# A nanobody against 4a-hydroxytetrahydrobiopterin dehydratase

Let's begin with the surface our binder covers: two helical stretches and the loop residues beside them, where aromatic and aliphatic side chains lie near several charged ones. It belongs to 4a-hydroxytetrahydrobiopterin dehydratase from a Nitrospirota bacterium.

Here is the target: METAMDSGWIESGSAIEREFTFSSYLDGAKFAATVAEKAEEVAHHPDIVIGYKKVKIITTTHDRGDTVTQKDINLANEIDTLYQAG

And here is the starting nanobody: EVQLQASGGGLVQAGGSLRLSCAASGSSFTVFRMAWYRQSPGKERELVAKSSLKGKTYADSVKGRFTISNDAAKNTVDLQMNSLKPEDTAVYYCNAVAYVRGPSGSSLENVWGQGTQVTVSS

Predicted starting complex, target first:
């Protein structure tokens, strides 16, 4: 099982994923939108699922046959930094 | 750029109440966290209350007396201070962590407002 620095990312099929929790639905949505903007900047895009007071993020590298690469690890670390700063 | 403007300080008798307000302004930003810190003479700046993505946190010395709240439409955070004590006397500072969008990219910025004096007389 591959993780990004013991940060709570887990392997799910050929991707890594993490669920983040929030004190409100709107805080989750704001976080998700910011992750999407970061993804656009680095040209690597995860699936983002906004639930009630939680956001699940799933990342894999599609052009490598849907496998976890350093792009996914780098994105996961950046997402963790955003969450920890908030 | 994001700037913070704090207001609402002043002189109050012990047992009284004050409400501090902090407004974030600037262009193209999303506020992730807002917090209130305070600093008494001869002491280090200490966290009073924080409203973050994970909820609200209070210093033990103010629990039950102070309440932090935010208004997303106005980009403001308030600190309601009740049952004030002389030891609450300090300069209060607003702090924010914001994601700021600029022409060379976006970044998380840690921003501080100017202090506002709160004085609680016995």
């Amino acid at each position: 099982m591959e993780t990004a620095m013991d940060s709570g990312w887990i392997e799910s099929g050929s991707a890594i994923e993490r669920e983040f929790t929030f004190s409100s639905y709107l805080d989750g949505a704001k976080f998700a939108a910011t992750v999407a903007e970061k993804a656009e900047e680095v040209a690597h895009h995860p699936d983002i699922v906004i639930g009630y007071k939680k956001v699940k993020i799933i990342t894999t590298t599609h052009d490598r046959g849907d496998t976890v690469t350093q792009k996914d690890i780098n994105l996961a670390n950046e997402i963790d930094t955003l969450y920890q700063a908030g | 750029e994001v700037q913070l403007q704090a207001s609402g300080g002043g002189l109050v008798q012990a047992g009284g109440s004050l409400r501090l307000s902090c407004a974030a302004s600037g262009s193209s930003f999303t506020v992730f966290r807002m917090a209130w810190y305070r600093q008494s003479p001869g002491k280090e700046r200490e966290l009073v209350a924080k409203s973050s993505l994970k909820g609200k946190t209070y210093a033990d010395s103010v629990k039950g007396r102070f309440t932090i709240s935010n208004d997303a439409a106005k980009n403001t955070v308030d600190l309601q201070m009740n049952s004030l004590k002389p030891e609450d006397t300090a300069v209060y500072y607003c702090n924010a962590v914001a994601y700021v969008r600029g022409p060379s990219g976006s970044s998380l910025e840690n921003v501080w407002g100017q202090g506002t004096q709160v004085t609680v007389s016995s």

Every structure and outcome you will meet is computed, not measured. Numbering is sequential along each chain, with no antibody scheme. Each mutant is built from and compared with the best design so far, which I call the template.

## L53->V and K54->R

In the mutant with L53->V and K54->R, the binder's predicted hold on the target is weaker. In CDR2, the shorter valine still meets target F22 and D27 but loses G86. Arginine stays against target Y83 and adds hydrogen bonds to the target backbone. Lost packing may outweigh those bonds, but we cannot separate the mutations.

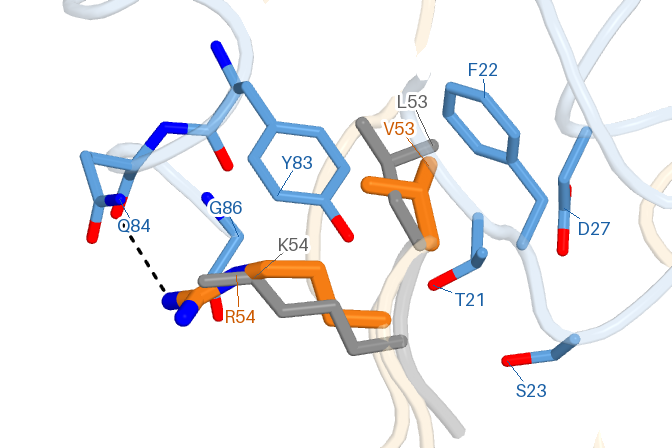
L53->V and K54->R near target F22, D27, Y83 and G86, with old side chains gray, new ones orange and target residues blue. In every panel, a dashed line is a polar contact in that particular model; the discussion ignores those that don't recur across predictions.

## T30->Y and V31->E

Predicted affinity with T30->Y and V31->E goes down sharply. In the template, both CDR1 residues touch target K30, threonine by packing and valine through its backbone. The mutant cannot be placed reliably, so we have no new contacts to read.

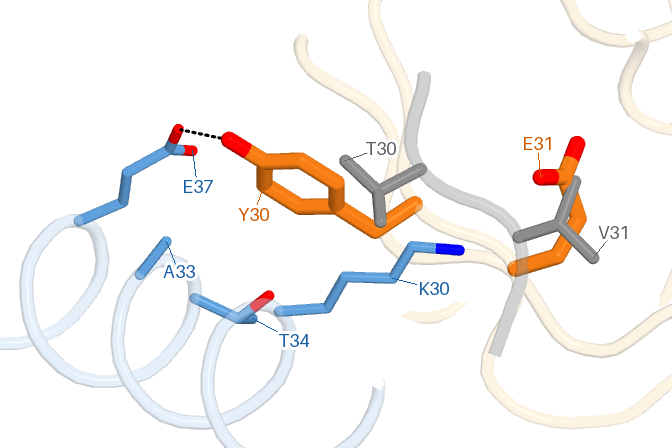
T30->Y and V31->E beside target K30, T34 and E37.

## S52->G and R101->D

Applied together, S52->G and R101->D are predicted to be roughly neutral. In CDR2, serine's hydrogen bond to target G86 gives way to a glycine backbone bond to target S23. In CDR3, a salt bridge with target E37 becomes a meeting of like charges. Added packing elsewhere may compensate. We keep the template.

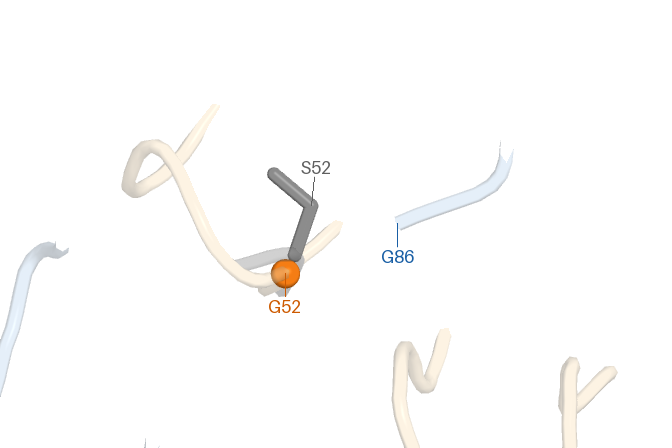
S52->G beside target G86.

## T30->N

Upon T30->N, the complex is expected to form far less readily. Threonine rests against target K30, whereas the asparagine mutant has no dependable pose. Perhaps the larger, more polar amide fits this part of CDR1 poorly.

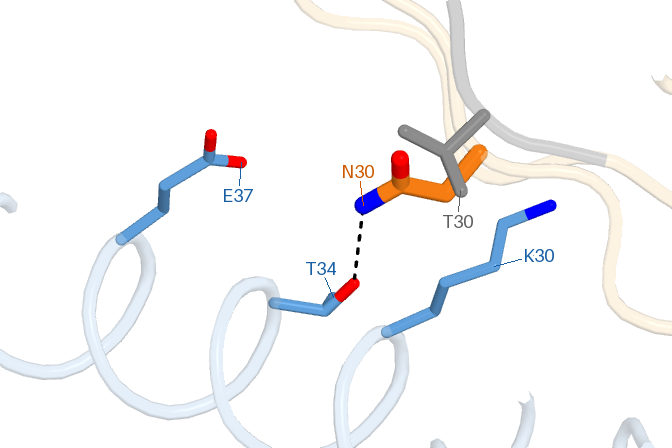
T30->N with target K30, T34 and E37.

## F32->L

Now F32->L: predicted binding goes up. The CDR1 phenylalanine packs against target T34, L82 and G86, which leucine only grazes. Binder S52 loses its bond to G86, while binder R33 settles against that residue and binder Y99 reaches target K38. A smaller side chain may let its neighbours sit better. This mutant becomes the template.

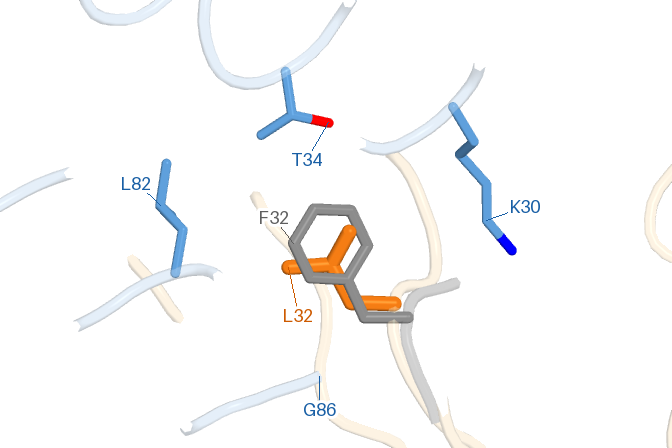
F32->L among target T34, L82 and G86.

## Y99->F

In the Y99->F mutant, the modelled hold on the target is stronger. This CDR3 ring stays on target T34 and L82, trades K38 for E37, and gives up its hydrogen bond to E41. Binder S106 gains a bond to target K38. I infer that the ring matters more than its hydroxyl, which is costly to take out of water. We carry F99 forward.

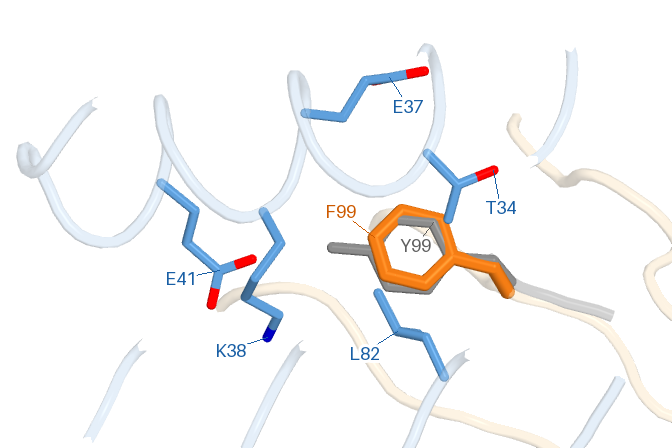
Y99->F with target T34, E37, K38, E41 and L82.

## L53->Y

Predicted affinity for L53->Y goes down. Tyrosine keeps leucine's packing partners, adds target Y83 and makes new hydrogen bonds to the target backbone. However, the bond between its main chain and that of target G86 disappears, and CDR1 lets go of target K30. The larger ring may shift the binder at a cost.

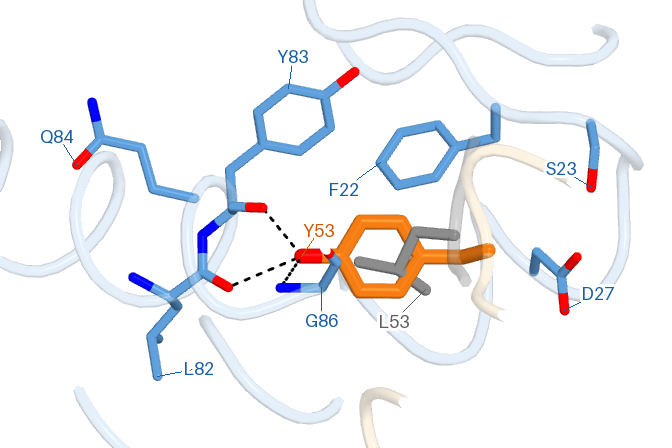
L53->Y among target F22, D27, Y83 and G86.

## L53->P

Applied to the template, L53->P is predicted to be very detrimental. Proline keeps target F22 and G86 but loses D27 and some backbone hydrogen bonding. Its constrained ring and missing amide hydrogen probably suit this position poorly, since the main chain takes part in binding.

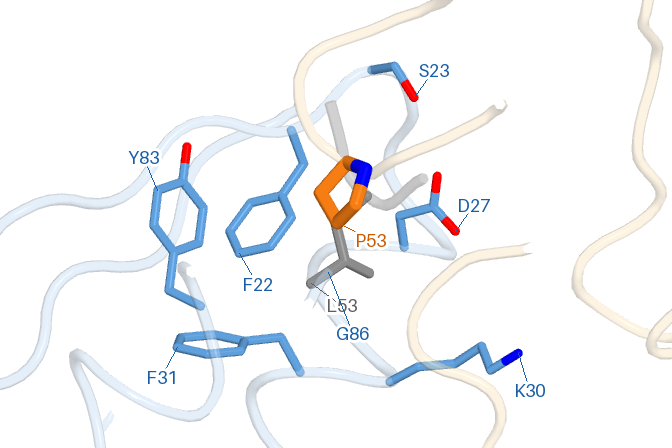
L53->P near target F22, S23, D27 and G86.

## P103->G

Upon P103->G, the complex is expected to form about as readily. Neither residue makes lasting contact with the target from this spot in CDR3, which may be why. The template keeps proline.

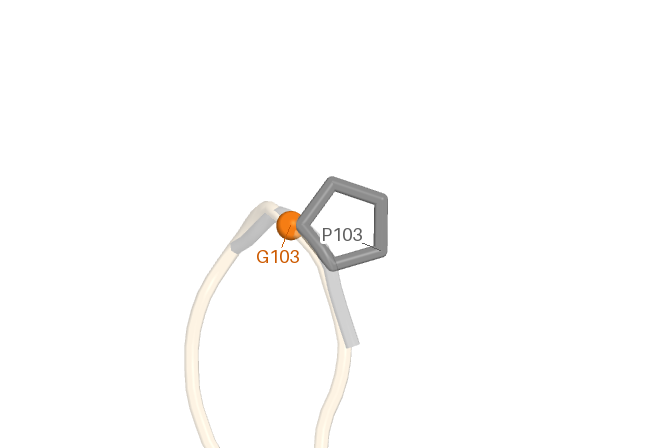
P103->G, with no target residue near enough to draw.

## L53->R

Now L53->R: predicted binding drops steeply. Leucine lies against target F22, D27 and G86, but the arginine mutant yields no trustworthy arrangement. A long, charged side chain may be hard to bury here, even with an aspartate nearby.

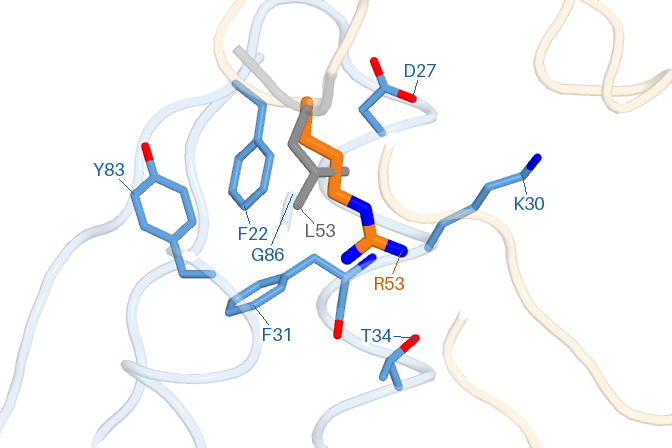
L53->R with target F22, D27, F31 and Y83.

## L53->Q and S106->D

With L53->Q and S106->D, the predicted hold is far weaker. Glutamine puts a polar group where leucine packs. In CDR3, aspartate replaces a serine that hydrogen-bonds to target K38 and E41, and it might repel the glutamate. The mutant's position is uncertain, and either mutation could be responsible.

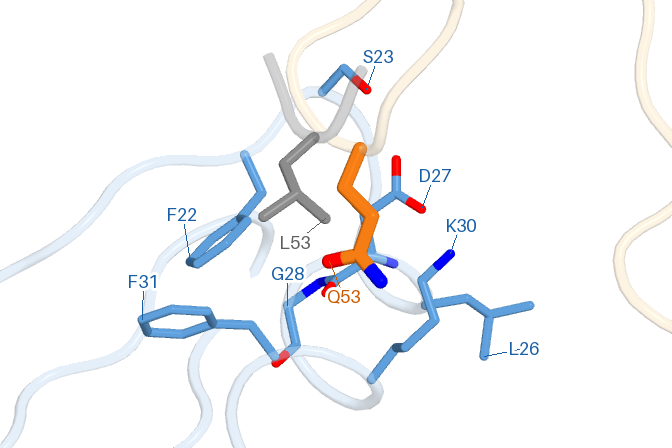
L53->Q, laid onto the template's pose, near target F22, S23 and D27.

## L53->Y and K54->H

Predicted affinity with L53->Y and K54->H goes up. Tyrosine adds target F31 and Y83 to leucine's partners, histidine lies on Y83 as lysine does, and binder framework residue A72 meets target L26.

Remember that tyrosine alone does worse on this same template. So histidine makes the difference alongside Y53, perhaps by letting that ring reach target F31, though we have not seen histidine alone. Both mutations enter the template.

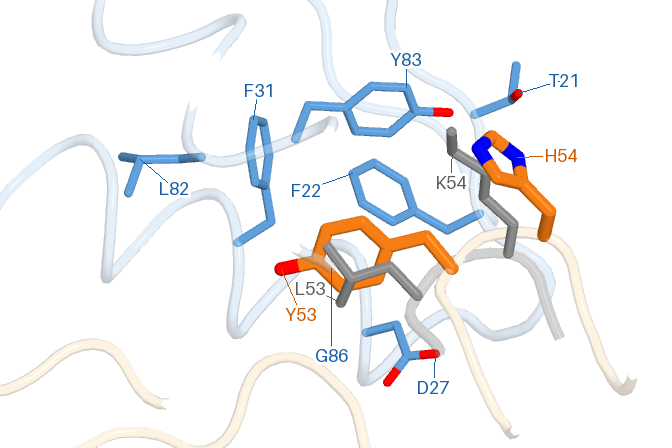
L53->Y and K54->H among target F22, D27, F31 and Y83.

## Y53->F and F99->L

Together, Y53->F and F99->L are predicted to be detrimental. Phenylalanine at 53 retains all of tyrosine's packing, while leucine at 99 keeps target L82 but loses T34 and E37. That points toward position 99, although neither mutation is isolated.

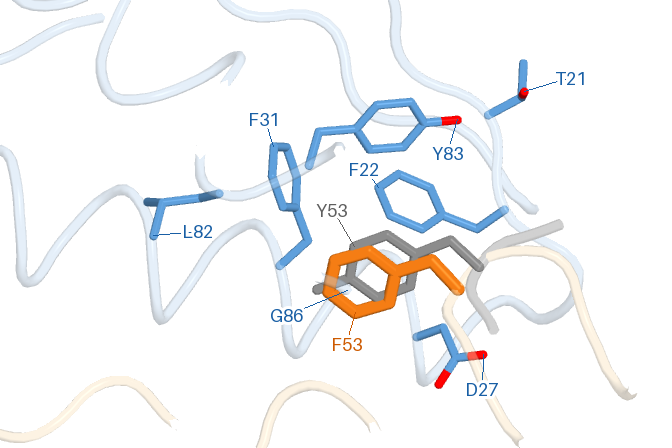
Y53->F with target F22, F31 and Y83.

## H54->R

Upon H54->R, the complex is expected to form much less readily. Arginine keeps histidine's contact with target Y83, bonds to its backbone and reaches G86. Meanwhile, binder R33 loses its bond to target A85, and binder A72 leaves target L26. The binder may be displaced, but these contacts hardly explain so large a drop.

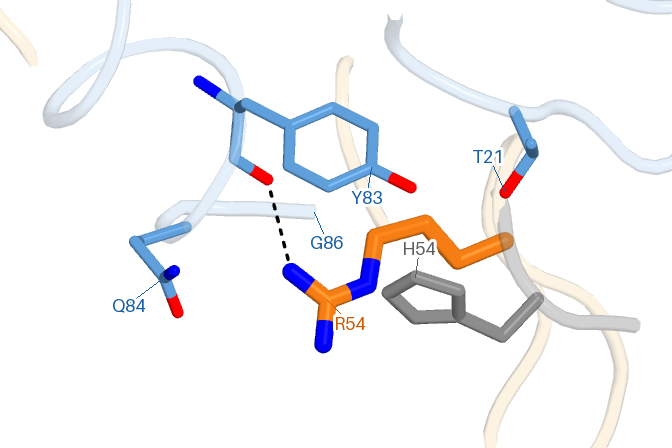
H54->R beside target Y83, Q84 and G86.

## S106->L

Now S106->L: predicted binding goes down. Serine's hydrogen bonds to target K38 and E41 are replaced by packing against E37 and E41, and binder R101 comes off E37. A greasy side chain seems a poor trade on this charged patch.

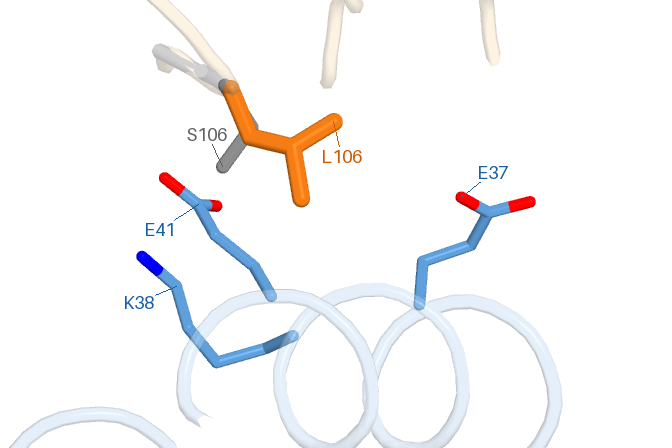
S106->L with target E37, K38 and E41.

## T30->S

In the T30->S mutant, the modelled hold is essentially unchanged. In this template, threonine only brushes target K30 and T34, and serine brushes just T34. Either small hydroxyl side chain appears acceptable, and threonine stays.

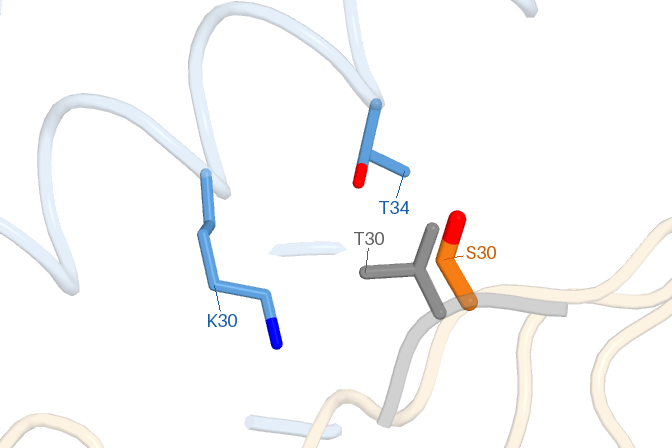
T30->S near target K30 and T34.

## S106->R

Predicted affinity for S106->R falls a long way. Arginine gains a salt bridge with target E37 and keeps the backbone bond to E41, but serine's side-chain bonds to K38 and E41 are gone. Binder R101 again loses E37. As with leucine, bulk may disrupt a close polar fit.

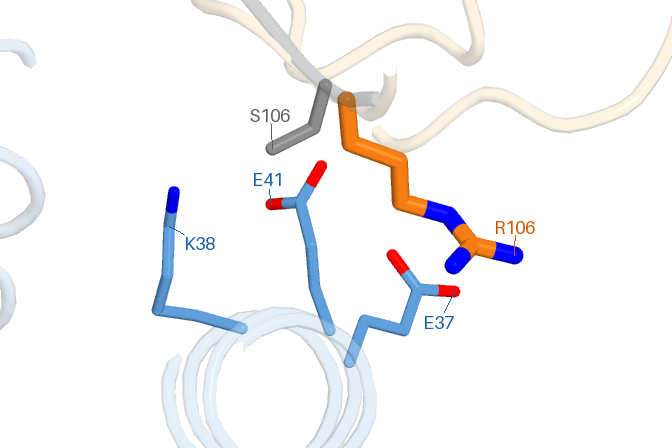
S106->R with target E37, K38 and E41.

## What this target wants from a binder

The best design carries F32->L, L53->Y, K54->H and Y99->F, and its predicted binding is far better than that of the starting nanobody.

Here is its sequence: EVQLQASGGGLVQAGGSLRLSCAASGSSFTVLRMAWYRQSPGKERELVAKSSYHGKTYADSVKGRFTISNDAAKNTVDLQMNSLKPEDTAVYYCNAVAFVRGPSGSSLENVWGQGTQVTVSS

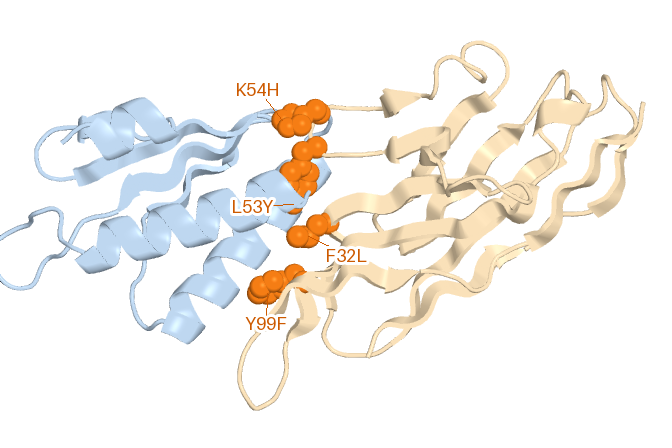
The whole final complex, with the target pale blue, the binder pale orange and side chains that differ from the start as orange spheres.

In CDR2, the predictions favor tyrosine at 53 paired with histidine at 54. The tyrosine lies against target F22, F31 and Y83, with its backbone bonded to S23. In CDR3, they favor phenylalanine at 99, across target T34, E37 and L82, and a small serine at 106, bonded to target K38 and E41. In CDR1, they prefer leucine to phenylalanine at 32 and accept threonine or serine at 30. Binder R33, A72, R101 and L108 complete the interface.

They argue against proline or arginine at 53, arginine at 54, bulky residues at 106 and asparagine at 30. And an added hydrogen bond or salt bridge is no guarantee: on this surface, the predictions seem to favor side chains that fit together with their neighbours.